# An antibody Fv against an ABM domain-containing protein

The starting design is an antibody Fv set against the strands, loops and helices of one face of an ABM domain-containing protein. Every structure and outcome described here comes from computational prediction, and none from a laboratory measurement.

Target sequence: MDGTGRIGRLMMMRAQPGRGSELADALVRVAEGLRGFPGCELYLVSQDRSAPDTVRVTEVWADEAAAQAALAAPAADSTAPSVNDVLAMLAGPPERVDVVPLGGVGAGDAGR

Starting design: VH: QVQLQQSGAELVKPGASVKLSCKASGYSFTSYSMNWVRQRPEQGLEWIGWILSGWGVTQYNEKFKGKATLTTDTSSSTAYMQLSRLTSEDSAVYFCARYDVDTDSMYWGQGTLVTVSA VL: DIVMTQSPATLSVTPGDRVSLSCRASQSLDKAVHWYQQKSHESPRLLIKYASELASGIPSRFSGSGSGSDFTLSINSVEPEDVGVYYCQNTFSIRTTFGAGTKLELK

A model of the two together, with the target as the first chain:
Amino acid sequence: MDGTGRIGRLMMMRAQPGRGSELADALVRVAEGLRGFPGCELYLVSQDRSAPDTVRVTEVWADEAAAQAALAAPAADSTAPSVNDVLAMLAGPPERVDVVPLGGVGAGDAGR
Amino acid sequence: QVQLQQSGAELVKPGASVKLSCKASGYSFTSYSMNWVRQRPEQGLEWIGWILSGWGVTQYNEKFKGKATLTTDTSSSTAYMQLSRLTSEDSAVYFCARYDVDTDSMYWGQGTLVTVSA
Amino acid sequence: DIVMTQSPATLSVTPGDRVSLSCRASQSLDKAVHWYQQKSHESPRLLIKYASELASGIPSRFSGSGSGSDFTLSINSVEPEDVGVYYCQNTFSIRTTFGAGTKLELK
Repeated sequence: MDGTGRIGRLMMMRAQPGRGSELADALVRVAEGLRGFPGCELYLVSQDRSAPDTVRVTEVWADEAAAQAALAAPAADSTAPSVNDVLAMLAGPPERVDVVPLGGVGAGDAGR
Repeated sequence: QVQLQQSGAELVKPGASVKLSCKASGYSFTSYSMNWVRQRPEQGLEWIGWILSGWGVTQYNEKFKGKATLTTDTSSSTAYMQLSRLTSEDSAVYFCARYDVDTDSMYWGQGTLVTVSA
Repeated sequence: DIVMTQSPATLSVTPGDRVSLSCRASQSLDKAVHWYQQKSHESPRLLIKYASELASGIPSRFSGSGSGSDFTLSINSVEPEDVGVYYCQNTFSIRTTFGAGTKLELK
């Protein structure tokens, strides 16, 4: 666990053919469930304009432990999708790029 | 270049467990899943499951739930598969494989032969 | 899980033959099928991606077709080096599955 700096992740998720909007909607509900979650600084869901079955998530976390806690946590309510619900919509496993948040507008205190 | 180096052949007795390893190099280990595939003698390929090394999240073929356990060690870029309660039906070559849809590449390890013999 | 059914199980050929290998899925996959070749004592090699796209470095005698639940790998003039087992793979779902394979052998 690195408690000395923020971490960022660029996630790419490819839905089964024709299910991109369904996946995007599910991930937005995941994001709403993260409202106020300790250490979650950004969870932005975007649907690829040229490939509607591709959904991207930009994440910023206070540290690795916060990100792992969010992944392990039960859903905040019974209507929020589980990890397994999201995985069931995918054509392949998610791809991940680890990044260092440098700053920006709209990310709260991420990276300053 | 991507390389997947698998551990050496195993000769084990029925009822035992074995832990196979797959050491990855040439790419960011946490960015992609690691798949495991079984190939029994004169039979086809059977997907066992995958693990996303950065998340620790897994998916298993129902047939292998309770038989296979997938883990990773991100500090050594190594994926592991433990097979438990081995029987002669588990004698096979076991491959690790990394799939990359965007580069049109499937990177396979060399396979590990497991022989279960009384 | 999605079942991939390949036929025939074995295909005996003479060099120069035109052959077709069948793969059927238990549900519609759109074009989400890959084809692999596995030669004796080797790891599988990607031949065709997404039902019809020839993988890099694969000879043009190989082609793929199909959509939905029926897929075909074709070799328009078999060469002796094509001996091996051919597998289709479901890439529609994160829970991938393979067919049992078609063994291509020389007469």

Numbering runs sequentially along each chain, with no antibody scheme applied. Binder residues are marked heavy or light, and unmarked residues belong to the target.

CDR-H1 lies along a target strand, where heavy S31 hydrogen-bonds to the backbone of R96 and heavy T30 to D98. In CDR-H2, heavy W50 and W55 cover a nonpolar patch that includes M11, L71, L87, P93 and P94. CDR-H3 brings heavy D100 and D102 near the acidic E95, the latter also forming a salt bridge with R14. In CDR-L3, light F92 rests on Q16 and P17, and light I94 lies against L87 and the loop that follows it.

Trial 1. Heavy G54Y/light F92S enlarges a CDR-H2 glycine that grazes target Q68 and R96, and removes the ring covering Q16 and P17. The variant is predicted to bind more weakly than the starting design. The tyrosine lies on R96 and bonds to the P94 backbone, but the serine scarcely reaches the target, and heavy T30 loses its bond to D98. The bulky ring may displace the heavy loops, although either replacement could be responsible.

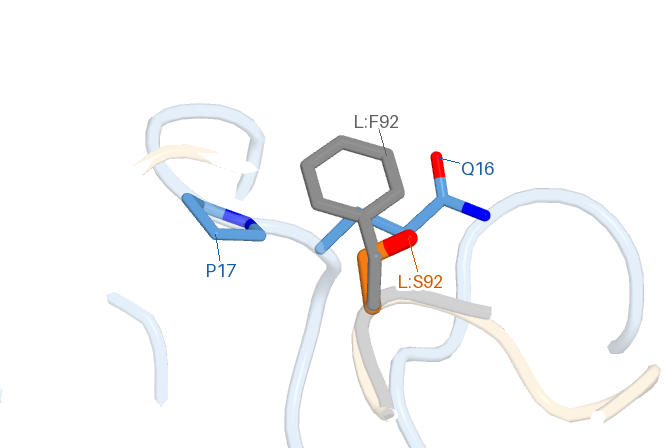
Light F92S near target Q16 and P17, with the old side chain in gray, the new one in orange and target residues in blue. Here and below, any dashes link polar atoms that lie close in one sampled model; a bond that most other predictions lack is treated as absent in the text.

Trial 2. Heavy D100S/light S93T replaces the CDR-H3 aspartate beside target E95 and a CDR-L3 serine that brushes Q16, L90 and A91. The pair is computed to be favorable and becomes the running best. Heavy V101 gains a backbone hydrogen bond to E95 and heavy Y99 settles on P93, while light I94 loses its backbone bond with L90. The threonine touches as little as the serine did, so relief of repulsion between two carboxylates is the likelier explanation.

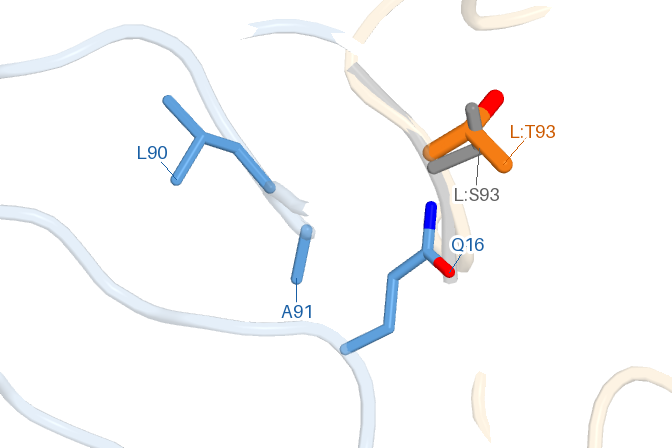
Light S93T beside target Q16, L90 and A91.

Trial 3. Heavy S31Q/Y32W enlarges two CDR-H1 residues, the serine bonded to the target's R96 backbone and the tyrosine resting on E95. The calculation disfavors the pair. The glutamine keeps the backbone pairing, spreads over E95 to V97 and bonds to E95, where the tryptophan also sits. However, the serine's own bond to R96 disappears, as does the bond from heavy V101 to E95. Larger side chains may crowd this stretch of strand.

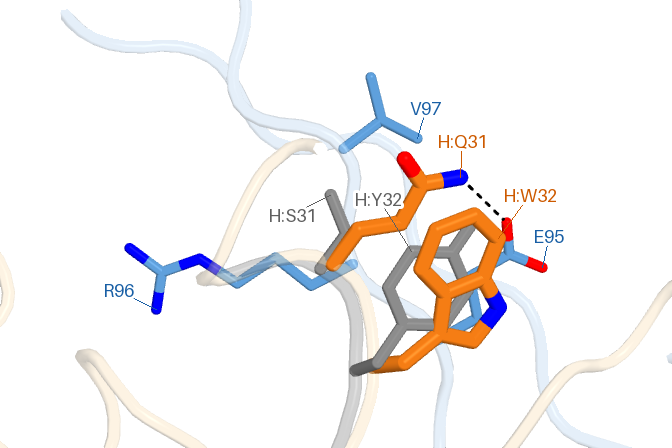
Heavy S31Q/Y32W with target E95, R96 and V97.

Trial 4. Heavy S31D/light T91V changes the same R96-bonded serine and a CDR-L3 threonine at the edge of target A91. Predicted binding is far weaker than for the running best. The aspartate retains the backbone pairing and contacts R96 and V97, but lacks the serine's additional bond, and heavy V57 leaves L71. The valine remains peripheral. A plausible cause is the placement of a negative charge against a strand that already carries E95 and D98.

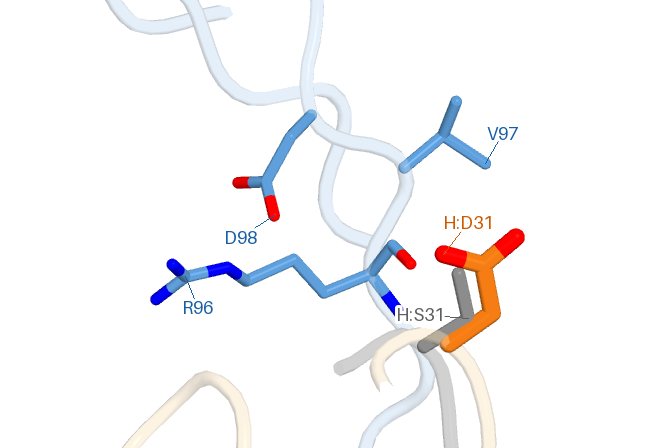
Heavy S31D with target R96, V97 and D98.

Trial 5. Heavy D104E/light T93S lengthens a CDR-H3 aspartate that just reaches target R14 and restores the serine beside Q16, L90 and A91. The calculation is indifferent, and the running best stays. The glutamate finds no lasting partner, light I94 regains its bond with L90, and heavy Y99 leaves P93. Since the light threonine can be withdrawn without evident cost, heavy D100S probably supplies the gain in trial 2.

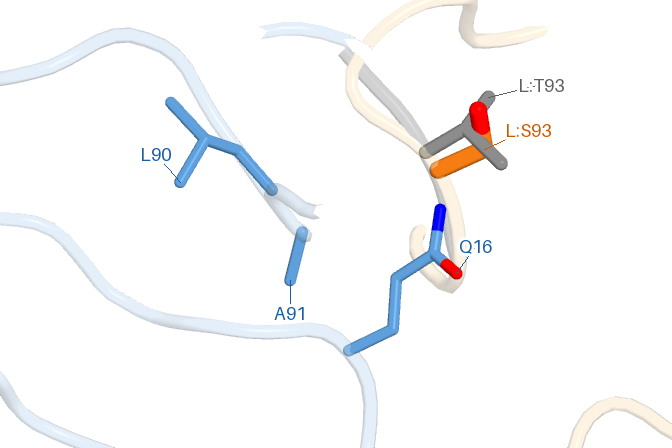
Light T93S beside target Q16, L90 and A91.

Trial 6. Heavy L52F puts an aromatic ring in place of a CDR-H2 leucine that lies on target P94. This design is predicted to bind more tightly and is carried forward. The phenylalanine spans M11, P94 and E95. Around it, heavy G54 gains a backbone bond to R96, heavy W55 reaches M13, and light Y50 bonds to R14, though contacts with L71, L87 and P93 are lost elsewhere. The gain belongs to this single replacement, probably because a broad ring fills the methionine and proline surface better than leucine does.

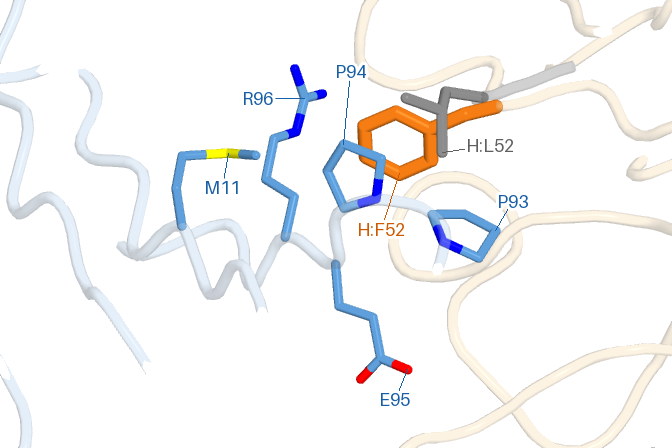
Heavy L52F among target M11, P93, P94, E95 and R96.

Trial 7. Light T91S/F92A/I94V shrinks three CDR-L3 residues, which respectively graze target A91, cover P17, and lie against L87, L90 and G92. Predicted binding is about the same, and the replacements are not kept. The serine bonds to R14 and the A91 backbone, while the alanine largely uncovers P17. The valine gives up L87 but keeps a backbone bond with L90, and heavy V101 loses its packing against M12 and E95. New polar contacts may offset the lost nonpolar ones.

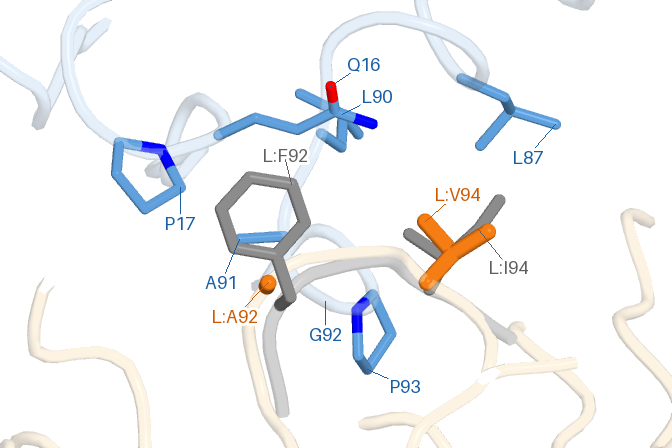
Light I94V and F92A with target Q16, P17, L87 and L90 to P93.

Trial 8. Heavy G54L/light Y50F replaces the glycine whose backbone bonds to target R96 and the CDR-L2 tyrosine bonded to R14. The combination is computed to be unfavorable. Both hydrogen bonds give way to simple packing against the same arginines, and heavy V101 leaves R14. Heavy Y32 gains a bond to E95 and heavy Y99 meets G92 and P93, evidently without making up the difference. This is another loss involving a large residue at heavy 54, which suggests that the turn suits glycine, though neither trial isolates it.

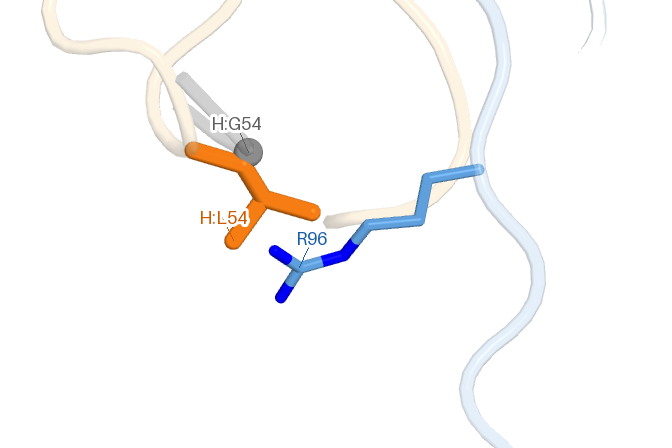
Heavy G54L against target R96.

Trial 9. Light F92I/I94L exchanges the nonpolar side chains on target P17 and on L87, L90 and G92. The pair is computed to be neutral and is set aside. Both new residues cover the same surfaces, although the backbone bond with L90 is lost. In CDR-H3, heavy S100 bonds to E95 and heavy D102 pairs with R14, while heavy V101 loses its hold on M12, R14 and E95. The light-chain sites appear to accept various nonpolar shapes.

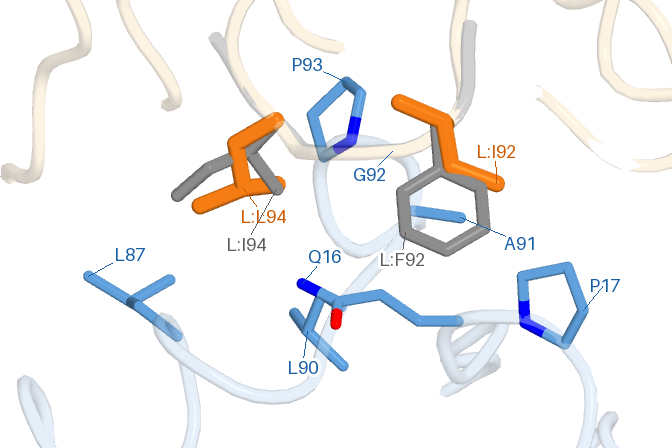
Light I94L and F92I with target Q16, P17, L87 and L90 to P93.

Trial 10. Light T91V/F92Y removes a hydroxyl near target A91 and adds one to the ring on P17. No change in binding is predicted, so the running best stands. The tyrosine still covers P17, and the valine hardly meets A91. This tolerance of light T91V points to heavy S31D as the likely source of the large loss in trial 4.

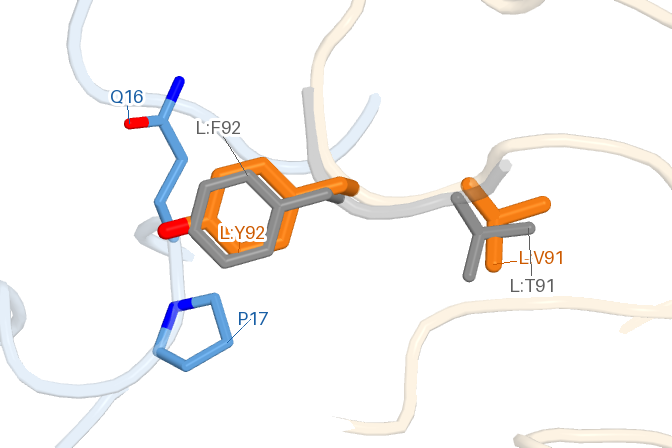
Light F92Y and T91V near target Q16 and P17.

Trial 11. Heavy S28T adds a methyl group to a CDR-H1 residue with no stable target contact. The calculation neither favors nor disfavors it, and it is not retained. The threonine also stays clear of the target, which probably explains the result, although heavy Y99 returns to P93.

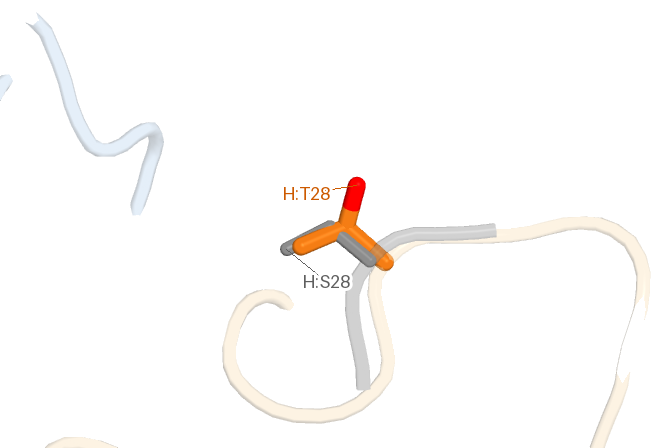
Heavy S28T, with no target residue near enough to be shown.

Trial 12. Heavy S33A/heavy D102E/light Y50F alters a CDR-H1 serine on target P93, a CDR-H3 aspartate that now lacks a steady partner, and the tyrosine bonded to R14. The calculation favors the set, which becomes the running best. The alanine stays on P93 and the phenylalanine lies against R14. The glutamate forms a salt bridge with R56, contacts M12 and E95, and bonds to E95 through its backbone. Heavy S100 also bonds to E95, as heavy F52 and V101 give up some packing. The reseated CDR-H3 and the less polar neighbor for P93 may both help, but the credit cannot be divided. Light Y50F is evidently tolerable here, which adds to the suspicion of heavy G54L in trial 8.

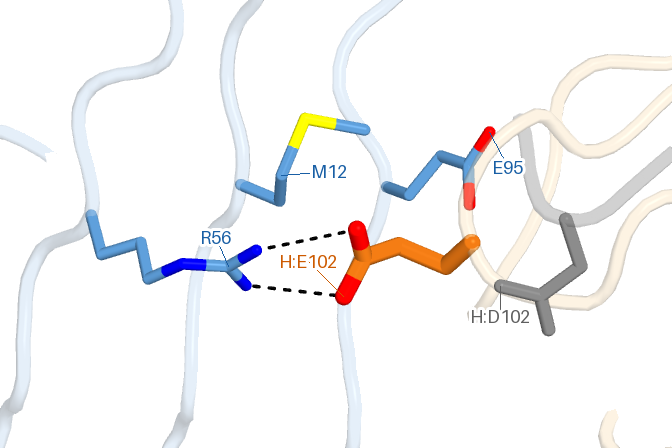
Heavy D102E with target M12, R56 and E95.

Trial 13. Heavy S100T adds a branch to the serine bonded to target E95. Binding is predicted to be essentially unchanged, and the serine stays. The threonine barely reaches E95, and heavy E102 loses its R56 salt bridge, M12 contact and backbone bond. Heavy V101 returns to M12 and E95, and heavy F52 to E95. CDR-H3 seems to have alternative arrangements of similar value, so the salt bridge is probably not indispensable.

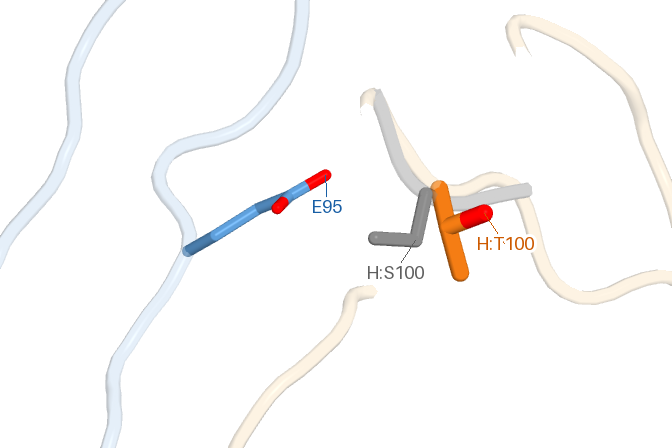
Heavy S100T beside target E95.

Trial 14. Heavy S28P/heavy Y32H/light I94S replaces a serine that now grazes target D98, the tyrosine on E95, and the isoleucine on L87, L90 and G92. The set is computed to make little difference and is dropped. The proline stays off the target, and the histidine bonds to E95. The new serine leaves L87 but keeps the backbone bond with L90, while heavy Q59 takes up L87. Heavy S31 and S100 each lose a hydrogen bond. These exchanges apparently balance, which suggests that the missing heavy S31 bond does not alone explain trials 3 and 4.

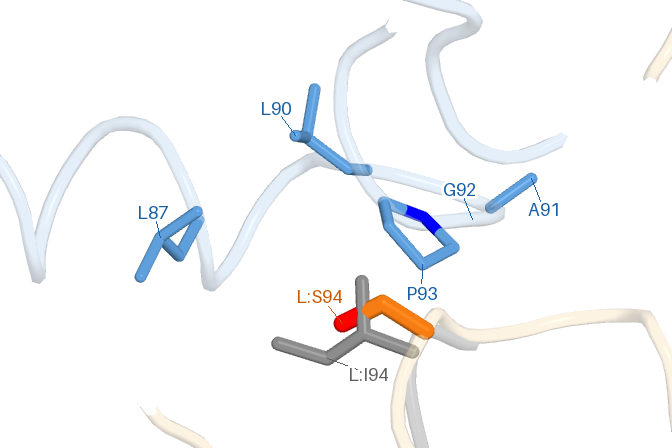
Light I94S with target L87 and L90 to P93.

Trial 15. Heavy E102D/light F92I shortens the glutamate paired with target R56 and replaces the ring on P17. Predicted affinity holds level, leaving the running best in place. The aspartate keeps the salt bridge, the M12 contact and the backbone bond, though its charge lies close to E95. The isoleucine covers P17. Either acid can evidently reach R56 in this setting, so side-chain length alone is unlikely to explain trial 12.

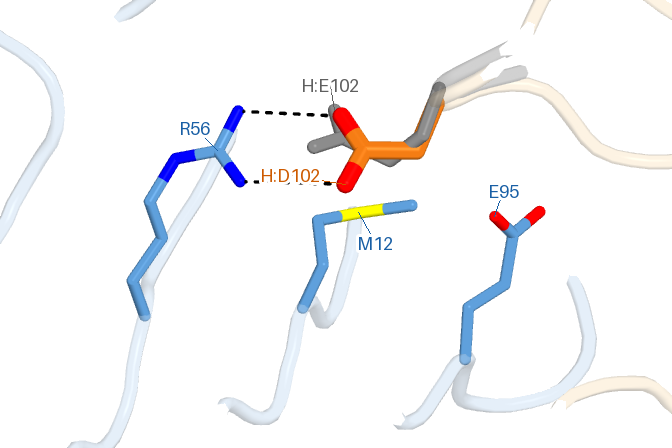
Heavy E102D with target M12, R56 and E95.

Trial 16. Heavy T30L replaces the CDR-H1 threonine that hydrogen-bonds to target D98. It is computed to be neither favorable nor unfavorable, and is not adopted. The leucine gives up the bond and lies against R96. Packing on the arginine side chain may be a fair exchange for a polar contact at the rim.

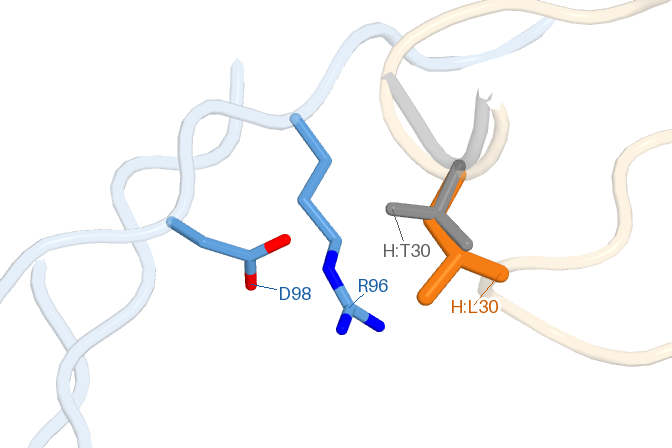
Heavy T30L near target R96 and D98.

Trial 17. Light T93L enlarges the CDR-L3 threonine that skims target Q16, L90 and A91. The variant is predicted to bind more weakly and is discarded. The leucine contacts G92 and P93 and forms a backbone bond with A91, and these gains do not explain the loss. Accommodating it may force a less favorable fit on the loop, which accepts the smaller serine and threonine.

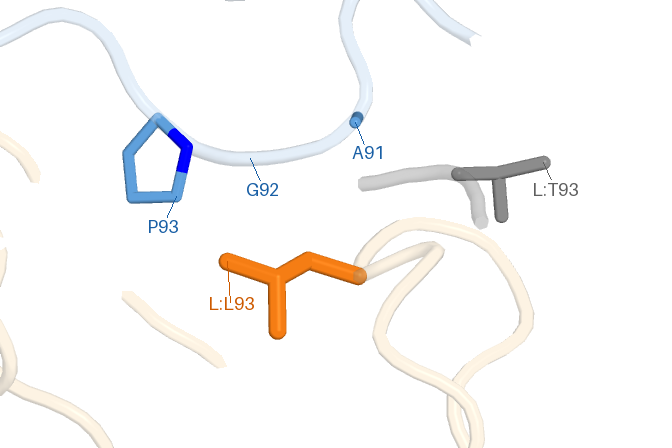
Light T93L with target A91, G92 and P93, the old binder being superimposed on the new pose.

The best design overall is that of trial 12, carrying heavy S33A/L52F/D100S/D102E and light Y50F/S93T. It is predicted to bind far more tightly than the starting design, and its interface is modelled with confidence.

Final design: VH: QVQLQQSGAELVKPGASVKLSCKASGYSFTSYAMNWVRQRPEQGLEWIGWIFSGWGVTQYNEKFKGKATLTTDTSSSTAYMQLSRLTSEDSAVYFCARYSVETDSMYWGQGTLVTVSA VL: DIVMTQSPATLSVTPGDRVSLSCRASQSLDKAVHWYQQKSHESPRLLIKFASELASGIPSRFSGSGSGSDFTLSINSVEPEDVGVYYCQNTFTIRTTFGAGTKLELK

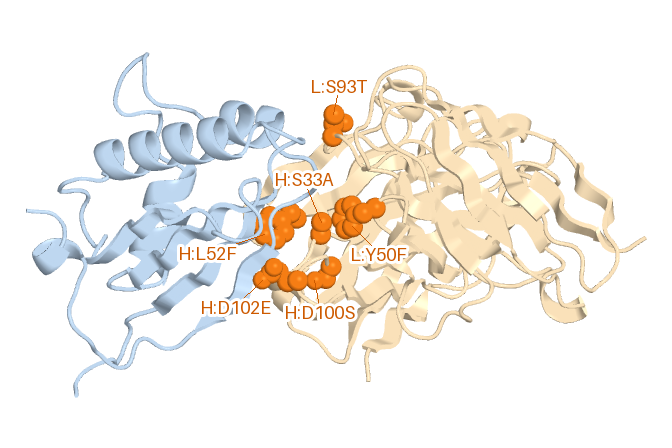
The final complex, with the target in pale blue, the binder in pale orange and the side chains that differ from the start as orange spheres.

The predictions favor an aromatic core on the target's nonpolar patch: heavy F52 on M11 and P94, heavy W50 on P93, and heavy W55 across M11, M13, L71, V83, V86, L87 and P94. Of these, only the phenylalanine is tested by replacement. Along the strand from E95 to D98, they favor small, uncharged residues that leave room for hydrogen bonds, namely heavy S31, G54 and S100. An acid at heavy 102, whether glutamate or aspartate, can pair with R56 and sits beside heavy V101, whose backbone bonds to E95.

The rim is more forgiving. Light 92 covers P17 with phenylalanine, tyrosine or isoleucine, and light 94 and heavy 28 and 30 accept varied side chains. The calculation disfavors leucine at light 93 and, on evidence from combined replacements, negative charge at heavy 31 or 100, bulk at heavy 54, and joint enlargement of heavy 31 and 32.